One cysteine gives this site its signature: it follows three glycines in a row and precedes a proline, in a loop where the protein's backbone lies unusually open. Around it, the surface splits into a greasy side and a positively charged strand face. The target is a putative Se/S carrier protein-like domain-containing protein from bacteria, and the binder is a 90-residue minibinder. Nothing here has been measured in a lab: the structures are computed, and each effect is called from a structure prediction model's own scoring of the interface.

Target sequence: MKWINKLFSSKKGKPSERLKSGLLLFENTSEVIKAEKVLQKEGYKVKVVGPPPEVRKGCDLAIEVPIIEITGILNLLKTQGIEPLDFIPLSENEILKPVDLFQVKDFGDYLMVRAANMKITVNKKNLVIVNISGGGCPDVPYLASILLGVSLKNSFSPKELAHTLCGYALHLAFEKAKELLCSE

Starting binder sequence: NRRYYRRVYRRARRRVRRMARRLKVSKRKYRKILRRNFVYFVKFGMPEEVFEEHVEEDLDDYAKNGFFAGDFDGDFDDDDVDDLLDELLQ

A model of the two together, with the target as the first chain:
Amino acid sequence: MKWINKLFSSKKGKPSERLKSGLLLFENTSEVIKAEKVLQKEGYKVKVVGPPPEVRKGCDLAIEVPIIEITGILNLLKTQGIEPLDFIPLSENEILKPVDLFQVKDFGDYLMVRAANMKITVNKKNLVIVNISGGGCPDVPYLASILLGVSLKNSFSPKELAHTLCGYALHLAFEKAKELLCSE
Amino acid sequence: NRRYYRRVYRRARRRVRRMARRLKVSKRKYRKILRRNFVYFVKFGMPEEVFEEHVEEDLDDYAKNGFFAGDFDGDFDDDDVDDLLDELLQ
């Protein structure tokens, strides 16, 4: 892998380290999902994000990882047959900023959380899920039959119920909504 | 209030039709998106603004990500709105 050699060519004398994380790029979404699961099981702290348009390769998802852990992460992924397309170091570089996977819209009494093409909307006063949607997602009718009208605290995770990649995106939005509304 | 919900539906339909034209989304597909979001808008009584945001974002996402999509089944037309409201406002 040609890009690995660049990771170890640090310049001497930098006053502060600005390269703390980077993006692993993958060919398809299924590899991102598998990689995240494998890395989380091994205790790595990773974040699924959208790659900057300038470096997008393959799919709309990437994994942000700590640079200091990249060698261990690559070794683990290799044992699972997962080979990233590239690794893009991130700094406070204005051009190479990750796209926030989540969009959160606060309508006062209602909160809408979006991940990729999937949205979940919750009534903030009673925590009831009042809408889930994603244009063209085949799992939405099934997930809606189970989740709508149920409290965010008492519902099953969409990850356990979903059978497609859009179900995974809904899971991300669901967990973000719980983080924002149910912390503490 | 049937009159209110009908007005909201018509407003959303006009916006969605303009957006679908720009995005080259068929009438069949944007009507399904509109109907699904309208059902939950009426059922849970959310603000019009929330409903409209869902419709517009679903349409935009569908236009961009078509290869992920199954379509919603069946057709929906404007004549079905009154029957739908009769069901939902019980």

On the target, the loop runs Gly134-Gly135-Gly136-Cys137-Pro138, with Val140, Pro141 and Ala144 in the helix beside it. Lys105, Arg114 and Lys119 supply the positive charge, near Phe107, Tyr110 and Met112. The binder's helix 3 faces that charge with Glu53, Glu57, Asp58 and Asp61, while helix 2 lies near Val130, Asn131 and Leu148. Each variant below is compared with the baseline, the best design so far.

### Variant 1: His54Phe

Binder His54, in helix 3, packs against target Met112 and Asn131 and hydrogen-bonds to Thr121 and Ser133. Phenylalanine replaces it.

For this binder, His54Phe is predicted to hinder binding severely, so the baseline stays. The modelled pose shifts: Phe54 rests on Phe107 and Thr121, and binder Glu53 loses its salt bridge with Lys105. A likely reason is that phenylalanine's side chain cannot hydrogen-bond.

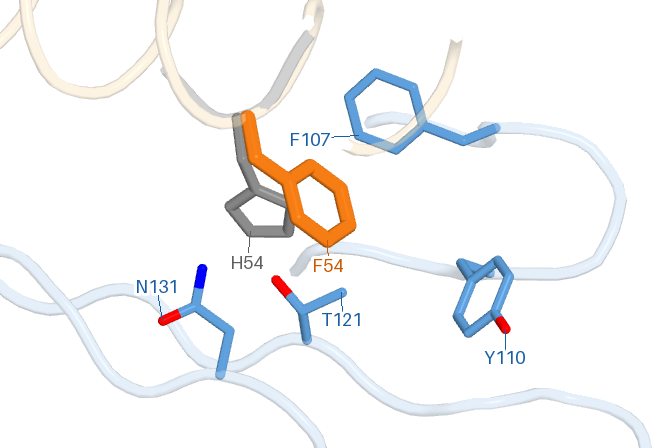
His54Phe, with the old side chain in gray, the new one in orange and target residues Phe107, Tyr110, Thr121 and Asn131 in blue; the old binder is laid onto the new pose. The close-ups each come from a single predicted structure, whose polar contacts are dashed; only those that persist from model to model count as bonds in the text.

### Variant 2: Arg36Val

Arg36, in helix 2, makes only light contact with target Ile132, Val140, Pro141 and Ala144. The substitution is valine.

Arg36Val binding outlook: likely negative, by a plain margin, and the baseline is kept. Val36 has no steady contact with the target in the model, perhaps because it is much shorter than arginine.

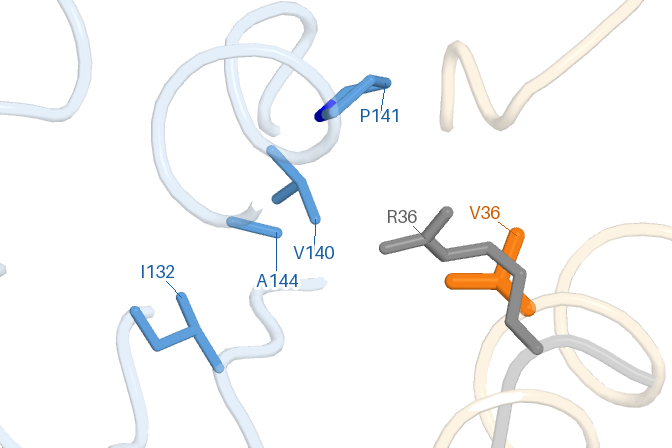
Arg36Val beside target residues Ile132, Val140, Pro141 and Ala144.

### Variant 3: His54Phe and Ala69Asp

His54Phe returns, now paired with a change at Ala69, a loop residue with no steady target contact, to aspartate.

The predicted effect of the pair on binding is strongly unfavorable, and the baseline stands. The model finds no binding pose it trusts, so there are no new contacts to read. His54Phe does similar damage alone; what Asp69 adds cannot be separated.

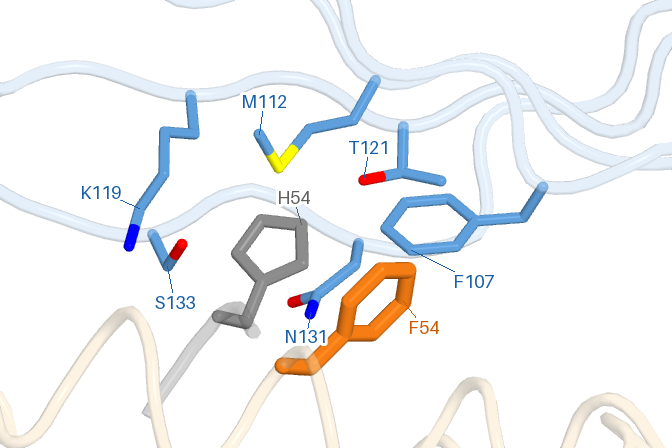
His54Phe in the paired variant, near target residues Phe107, Met112, Lys119, Thr121, Asn131 and Ser133.

### Variant 4: Arg36Lys and Ala69Gly

The lightly touching Arg36 becomes lysine, and the contact-free Ala69 becomes glycine.

For this binder, the pair is predicted to be about binding-neutral, and the baseline is unchanged. Lys36 hydrogen-bonds to target Asn131 and to the backbone of Ile132, while Gly69 just grazes Gly134. Lysine keeps arginine's positive charge and much of its length, which may be why little changes.

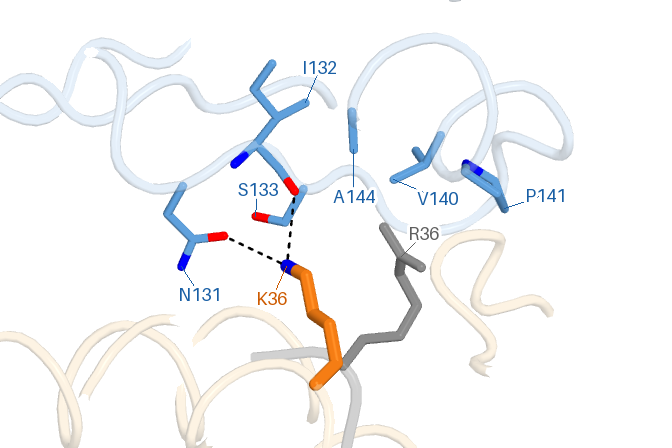
Arg36Lys near target residues Asn131, Ile132, Ser133, Val140, Pro141 and Ala144.

### Variant 5: Ser26Pro

Ser26 sits in a binder loop, away from the target. Proline takes its place.

Ser26Pro binding outlook: likely positive, a plain gain, and this variant becomes the baseline. Pro26 does not reach the target either. Elsewhere, Arg36 now hydrogen-bonds to Asn131 and the backbone of Ile132, but Lys36 made the same bonds in the previous variant without a gain. Proline may stiffen the loop; the contacts do not settle it.

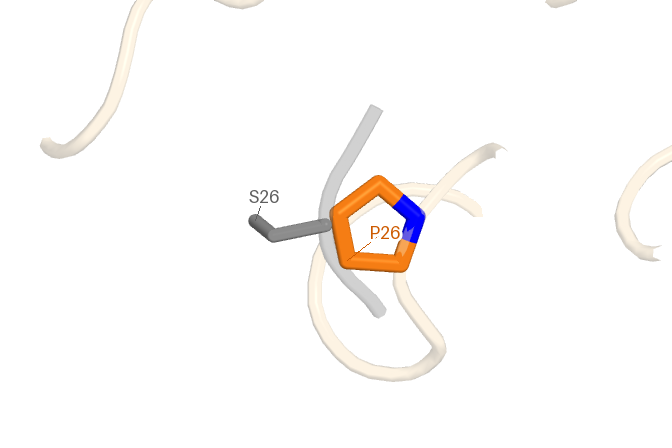
Ser26Pro in its binder loop, with no target residue close enough to be drawn.

### Variant 6: His54Gln and Glu57Gln

His54 packs on Met112, Thr121 and Asn131 and hydrogen-bonds to the last two. Glu57, also in helix 3, forms salt bridges with Lys105 and Arg114 and packs on Lys119. Both become glutamine.

The predicted effect on binding is strongly unfavorable, so the baseline remains. No trustworthy pose emerges. Gln57 lacks the negative charge a salt bridge needs, a plausible contributor, though the two substitutions cannot be told apart.

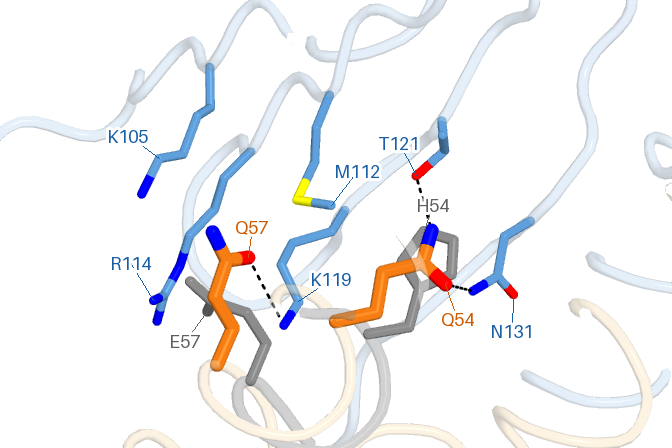
His54Gln and Glu57Gln near target residues Lys105, Met112, Arg114, Lys119, Thr121 and Asn131.

### Variant 7: Arg36Tyr, Phe44Tyr and Ala69Ile

Arg36 hydrogen-bonds to Asn131 and the backbone of Ile132. Phe44, in helix 2, packs on Val130, Leu148 and Gly149. Ala69 has no steady contact. They become tyrosine, tyrosine and isoleucine.

For this binder, the trio is predicted to help binding, a plain gain, and it is carried forward as the baseline. Tyr36 keeps its bond to the Ile132 backbone and packs on Ile132 and Ser133. Tyr44 holds Val130 and Gly149. Ile69 packs on Ser133, Gly134, Val140 and Pro141, with backbone-to-backbone hydrogen bonds to Gly134 and Gly135. The added greasy contact may help, but the credit is shared.

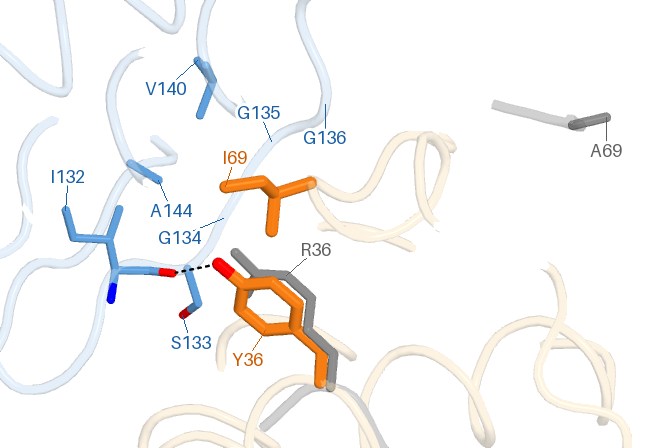
Ala69Ile and Arg36Tyr near target residues Ile132, Ser133, Gly134, Gly135, Gly136, Val140 and Ala144, with the old binder laid onto the new pose.

### Variant 8: Val16Ala

Val16 is in helix 1 and has no steady contact with the target. Alanine trims it.

Val16Ala binding outlook: likely neutral, and the baseline stays put. Ala16 is equally remote, and the one new contact is binder Asp61 against target Asn117. A small trim this far from the interface would plausibly matter little.

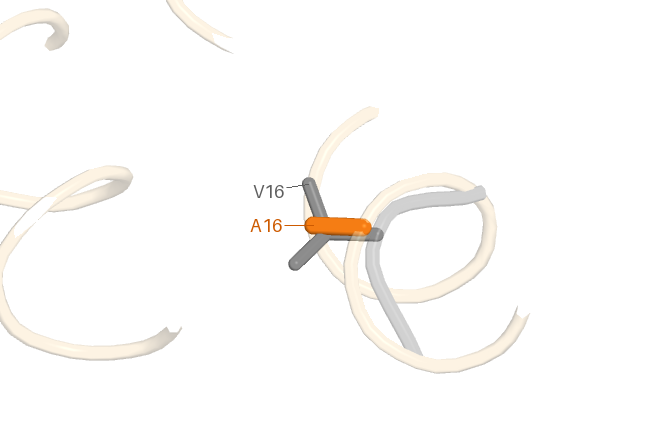
Val16Ala in helix 1, with no target residue close enough to be drawn.

### Variant 9: Glu49Leu and Val50Pro

Both residues are in helix 3. Glu49 packs on target Phe107; Val50 packs on Phe107 and Thr121. They become leucine and proline.

The predicted effect on binding is strongly unfavorable, and the baseline is retained. The model no longer settles on a pose. Proline often disturbs helices, which may be part of the trouble, but Leu49 changes at the same time.

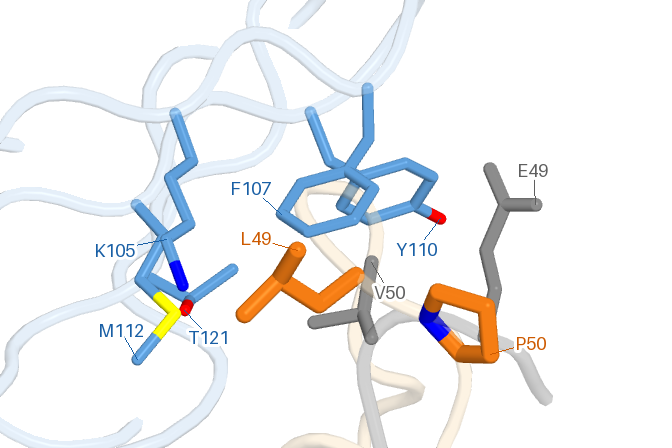
Val50Pro and Glu49Leu near target residues Lys105, Phe107, Tyr110, Met112 and Thr121, with the variant laid onto the earlier design's pose.

### Variant 10: Glu57Lys, Phe68Tyr and Ile69Tyr

Glu57 holds its salt bridges with Lys105 and Arg114. Phe68, in the loop, brushes the three glycines, and Ile69 packs beside them. The replacements are lysine, tyrosine and tyrosine.

For this binder, the trio is predicted to hinder binding, plainly, so the baseline is kept. Lys57 still packs on Lys119 but has no salt bridge, Tyr68 grazes Gly136, and Tyr69 makes only light contact with Gly135, Gly136 and Cys137. Putting positive charge against positive charge is a likely cost, though not an isolated one.

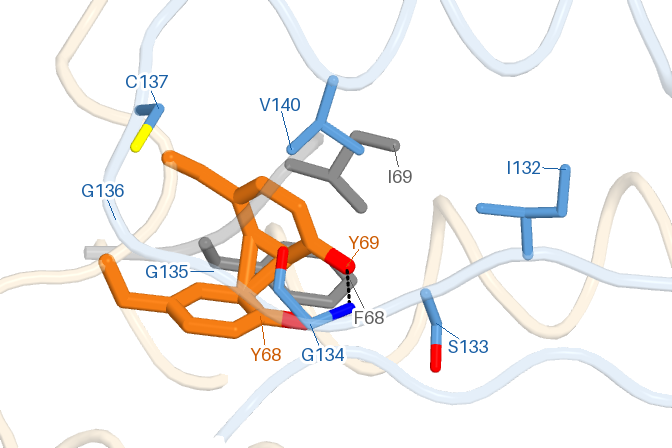
Ile69Tyr and Phe68Tyr near target residues Ile132, Ser133, Gly134, Gly135, Gly136, Cys137 and Val140.

### Variant 11: Asp61Trp

Asp61, in helix 3, forms salt bridges with target Arg114 and Lys119. Tryptophan replaces it.

Asp61Trp binding outlook: likely negative, by a large margin, and the baseline holds. Trp61 packs on Arg114 and Asn117, but the salt bridges are gone. Contact from a bulky ring apparently does not repay the lost negative charge.

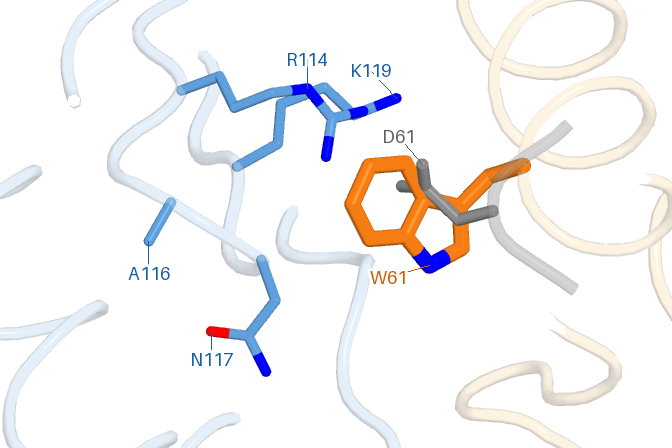
Asp61Trp near target residues Arg114, Ala116, Asn117 and Lys119.

### Variant 12: Tyr36Arg, Glu53Lys and Asp61Gln

Tyr36 packs on Ile132 and Ser133 and bonds to the Ile132 backbone. Glu53 has a salt bridge with Lys105 and packs on Phe107 and Met112. Asp61 pairs with Arg114 and Lys119. They become arginine, lysine and glutamine.

The predicted effect on binding is strongly unfavorable, leaving the baseline as it was. No reliable pose appears. Together the substitutions strip negative charge from a face that meets lysines and arginine, a likely factor, but none can be blamed singly.

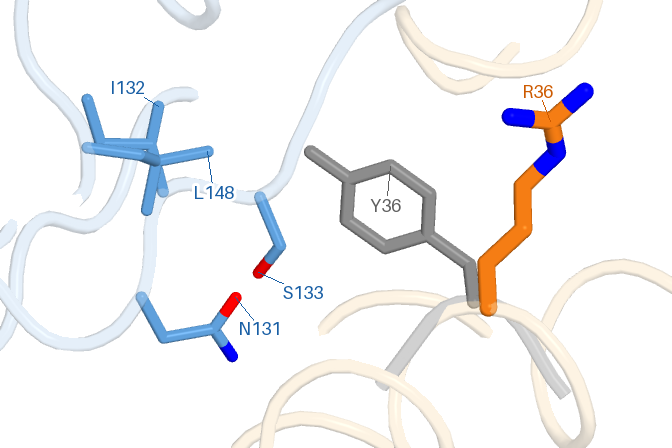
Tyr36Arg near target residues Asn131, Ile132, Ser133 and Leu148, with the variant laid onto the earlier design's pose.

### Variant 13: Glu57Asp

Glu57, with its salt bridges to Lys105 and Arg114, is shortened to aspartate.

For this binder, Glu57Asp is predicted to be roughly binding-neutral, and the baseline does not change. Asp57 keeps the Arg114 salt bridge and the packing on Lys119 but loses Lys105. The retained negative charge probably explains the tolerance.

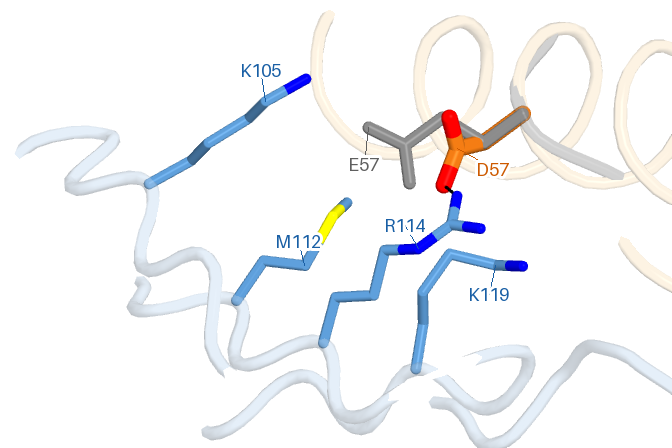
Glu57Asp near target residues Lys105, Met112, Arg114 and Lys119.

### Variant 14: Pro47Ile, Ile69Ser and Phe72Met

All three are loop residues. Pro47 packs on Tyr110, Ile69 on Ser133, Gly134, Val140 and Pro141, and Phe72 on Gly136, Cys137, Pro138 and Pro141. They become isoleucine, serine and methionine.

Binding outlook for the trio: likely negative, a plain loss, with the baseline retained. Ile47 still packs on Tyr110. Ser69 hydrogen-bonds to the backbone of Gly134 and Gly136 but packs only on Val140, and Met72 has no steady contact. Lost greasy packing around the glycine loop is a reasonable suspect.

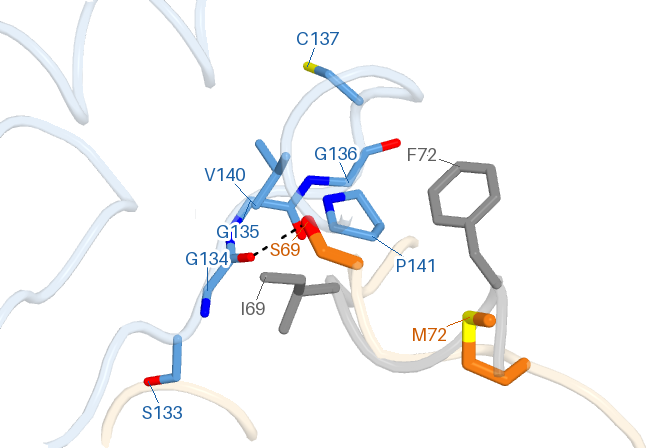
Ile69Ser and Phe72Met near target residues Ser133, Gly134, Gly135, Gly136, Cys137, Val140 and Pro141.

### Variant 15: Glu49Asp and Phe68Tyr

Glu49 packs on Phe107, and Phe68 skims the three glycines. They become aspartate and tyrosine.

The predicted effect on binding is close to null, and the baseline remains. Asp49 still packs on Phe107, and Tyr68 packs on Gly134. Both swaps are conservative, one keeping the charge and the other the aromatic ring, which fits a small effect.

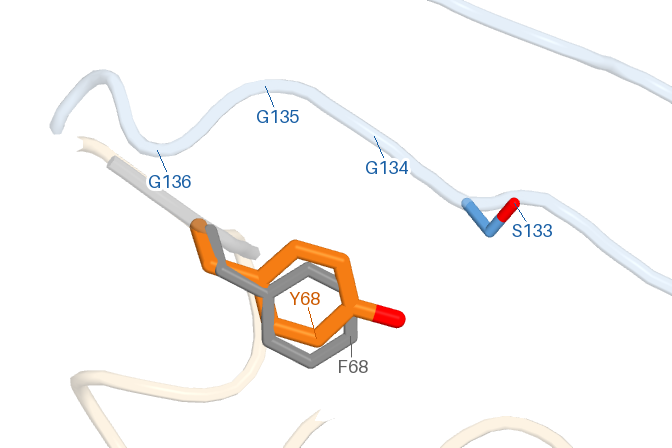
Phe68Tyr near target residues Ser133, Gly134, Gly135 and Gly136.

### Variant 16: Tyr36Met

Tyr36, packed on Ile132 and Ser133 and bonded to the Ile132 backbone, becomes methionine.

For this binder, Tyr36Met is predicted to hinder binding severely, so the baseline stays. Met36 has no steady target contact, and Asp58 stops packing on Ser133. Methionine has neither tyrosine's ring nor its hydroxyl, so both kinds of contact may be missed.

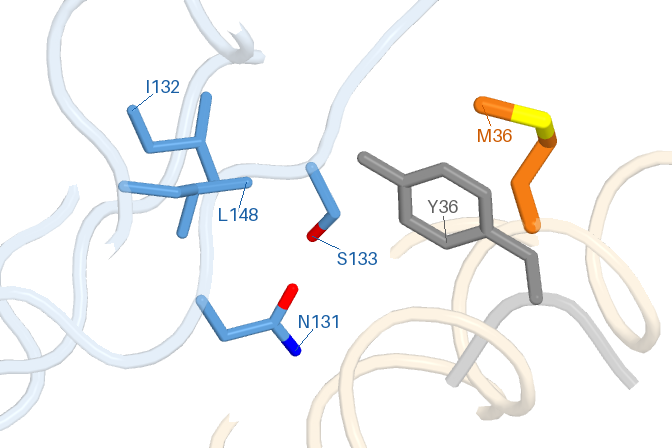
Tyr36Met near target residues Asn131, Ile132, Ser133 and Leu148.

### Variant 17: Tyr40Gln and Phe67Ser

Tyr40, in helix 2, packs on Leu148. Phe67, in the loop, lightly touches the three glycines. They become glutamine and serine.

Binding outlook for the pair: likely positive, a plain gain, and it becomes the baseline. Gln40 packs on Asn131 as well as Leu148, and Ser67 hydrogen-bonds to the backbone of Gly136. Small, polar serine may suit the exposed glycine backbone, but the two effects are not separated.

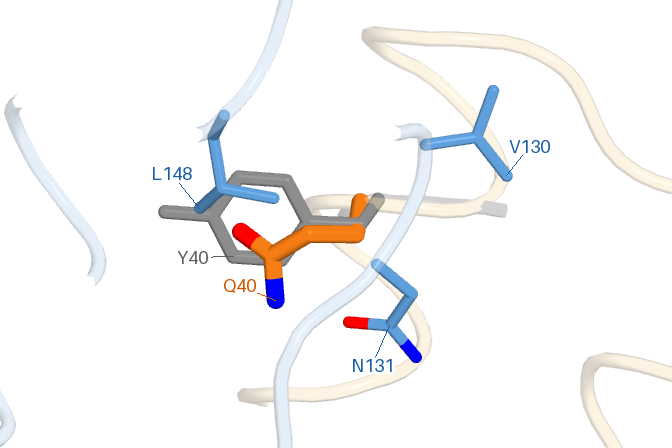
Tyr40Gln near target residues Val130, Asn131 and Leu148.

### The best design

This last variant is the overall best, predicted to be far better than the starting design, with a confidently modelled interface. It carries Ser26Pro, Arg36Tyr, Tyr40Gln, Phe44Tyr, Phe67Ser and Ala69Ile.

Final binder sequence: NRRYYRRVYRRARRRVRRMARRLKVPKRKYRKILRYNFVQFVKYGMPEEVFEEHVEEDLDDYAKNGSFIGDFDGDFDDDDVDDLLDELLQ

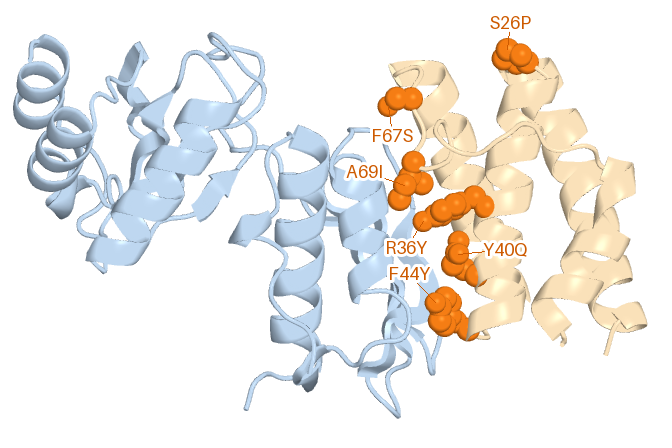
The whole final complex, with the target in pale blue, the binder in pale orange and the side chains that differ from the start as orange spheres.

### What this target wants from a binder

The predictions favor negative charge facing Lys105, Arg114 and Lys119. Position 61 gives the clearest single-substitution evidence: aspartate stays, and tryptophan is costly. At 57, either acid serves; glutamine and lysine appear only in losing combinations. Glu53 looks worth keeping for the same reason, though it was never tested alone.

Position 54 favors histidine, which both packs and hydrogen-bonds amid Met112, Thr121, Asn131 and Ser133. Phenylalanine fails there even alone.

Position 36 favors a side chain that can both reach and hydrogen-bond near Ile132. Tyrosine sits in the best design and lysine is tolerated alongside another change, whereas valine and methionine lose contact and rank lower.

Around the glycine loop, the predictions lean toward greasy packing from Ile69 and Phe72, plus a small polar residue at 67, but these lessons come from combined substitutions. Avoid positive charge on helix 3's acidic face, and be wary of proline within that helix. Away from the interface, Ser26Pro shows that a residue touching nothing can still matter.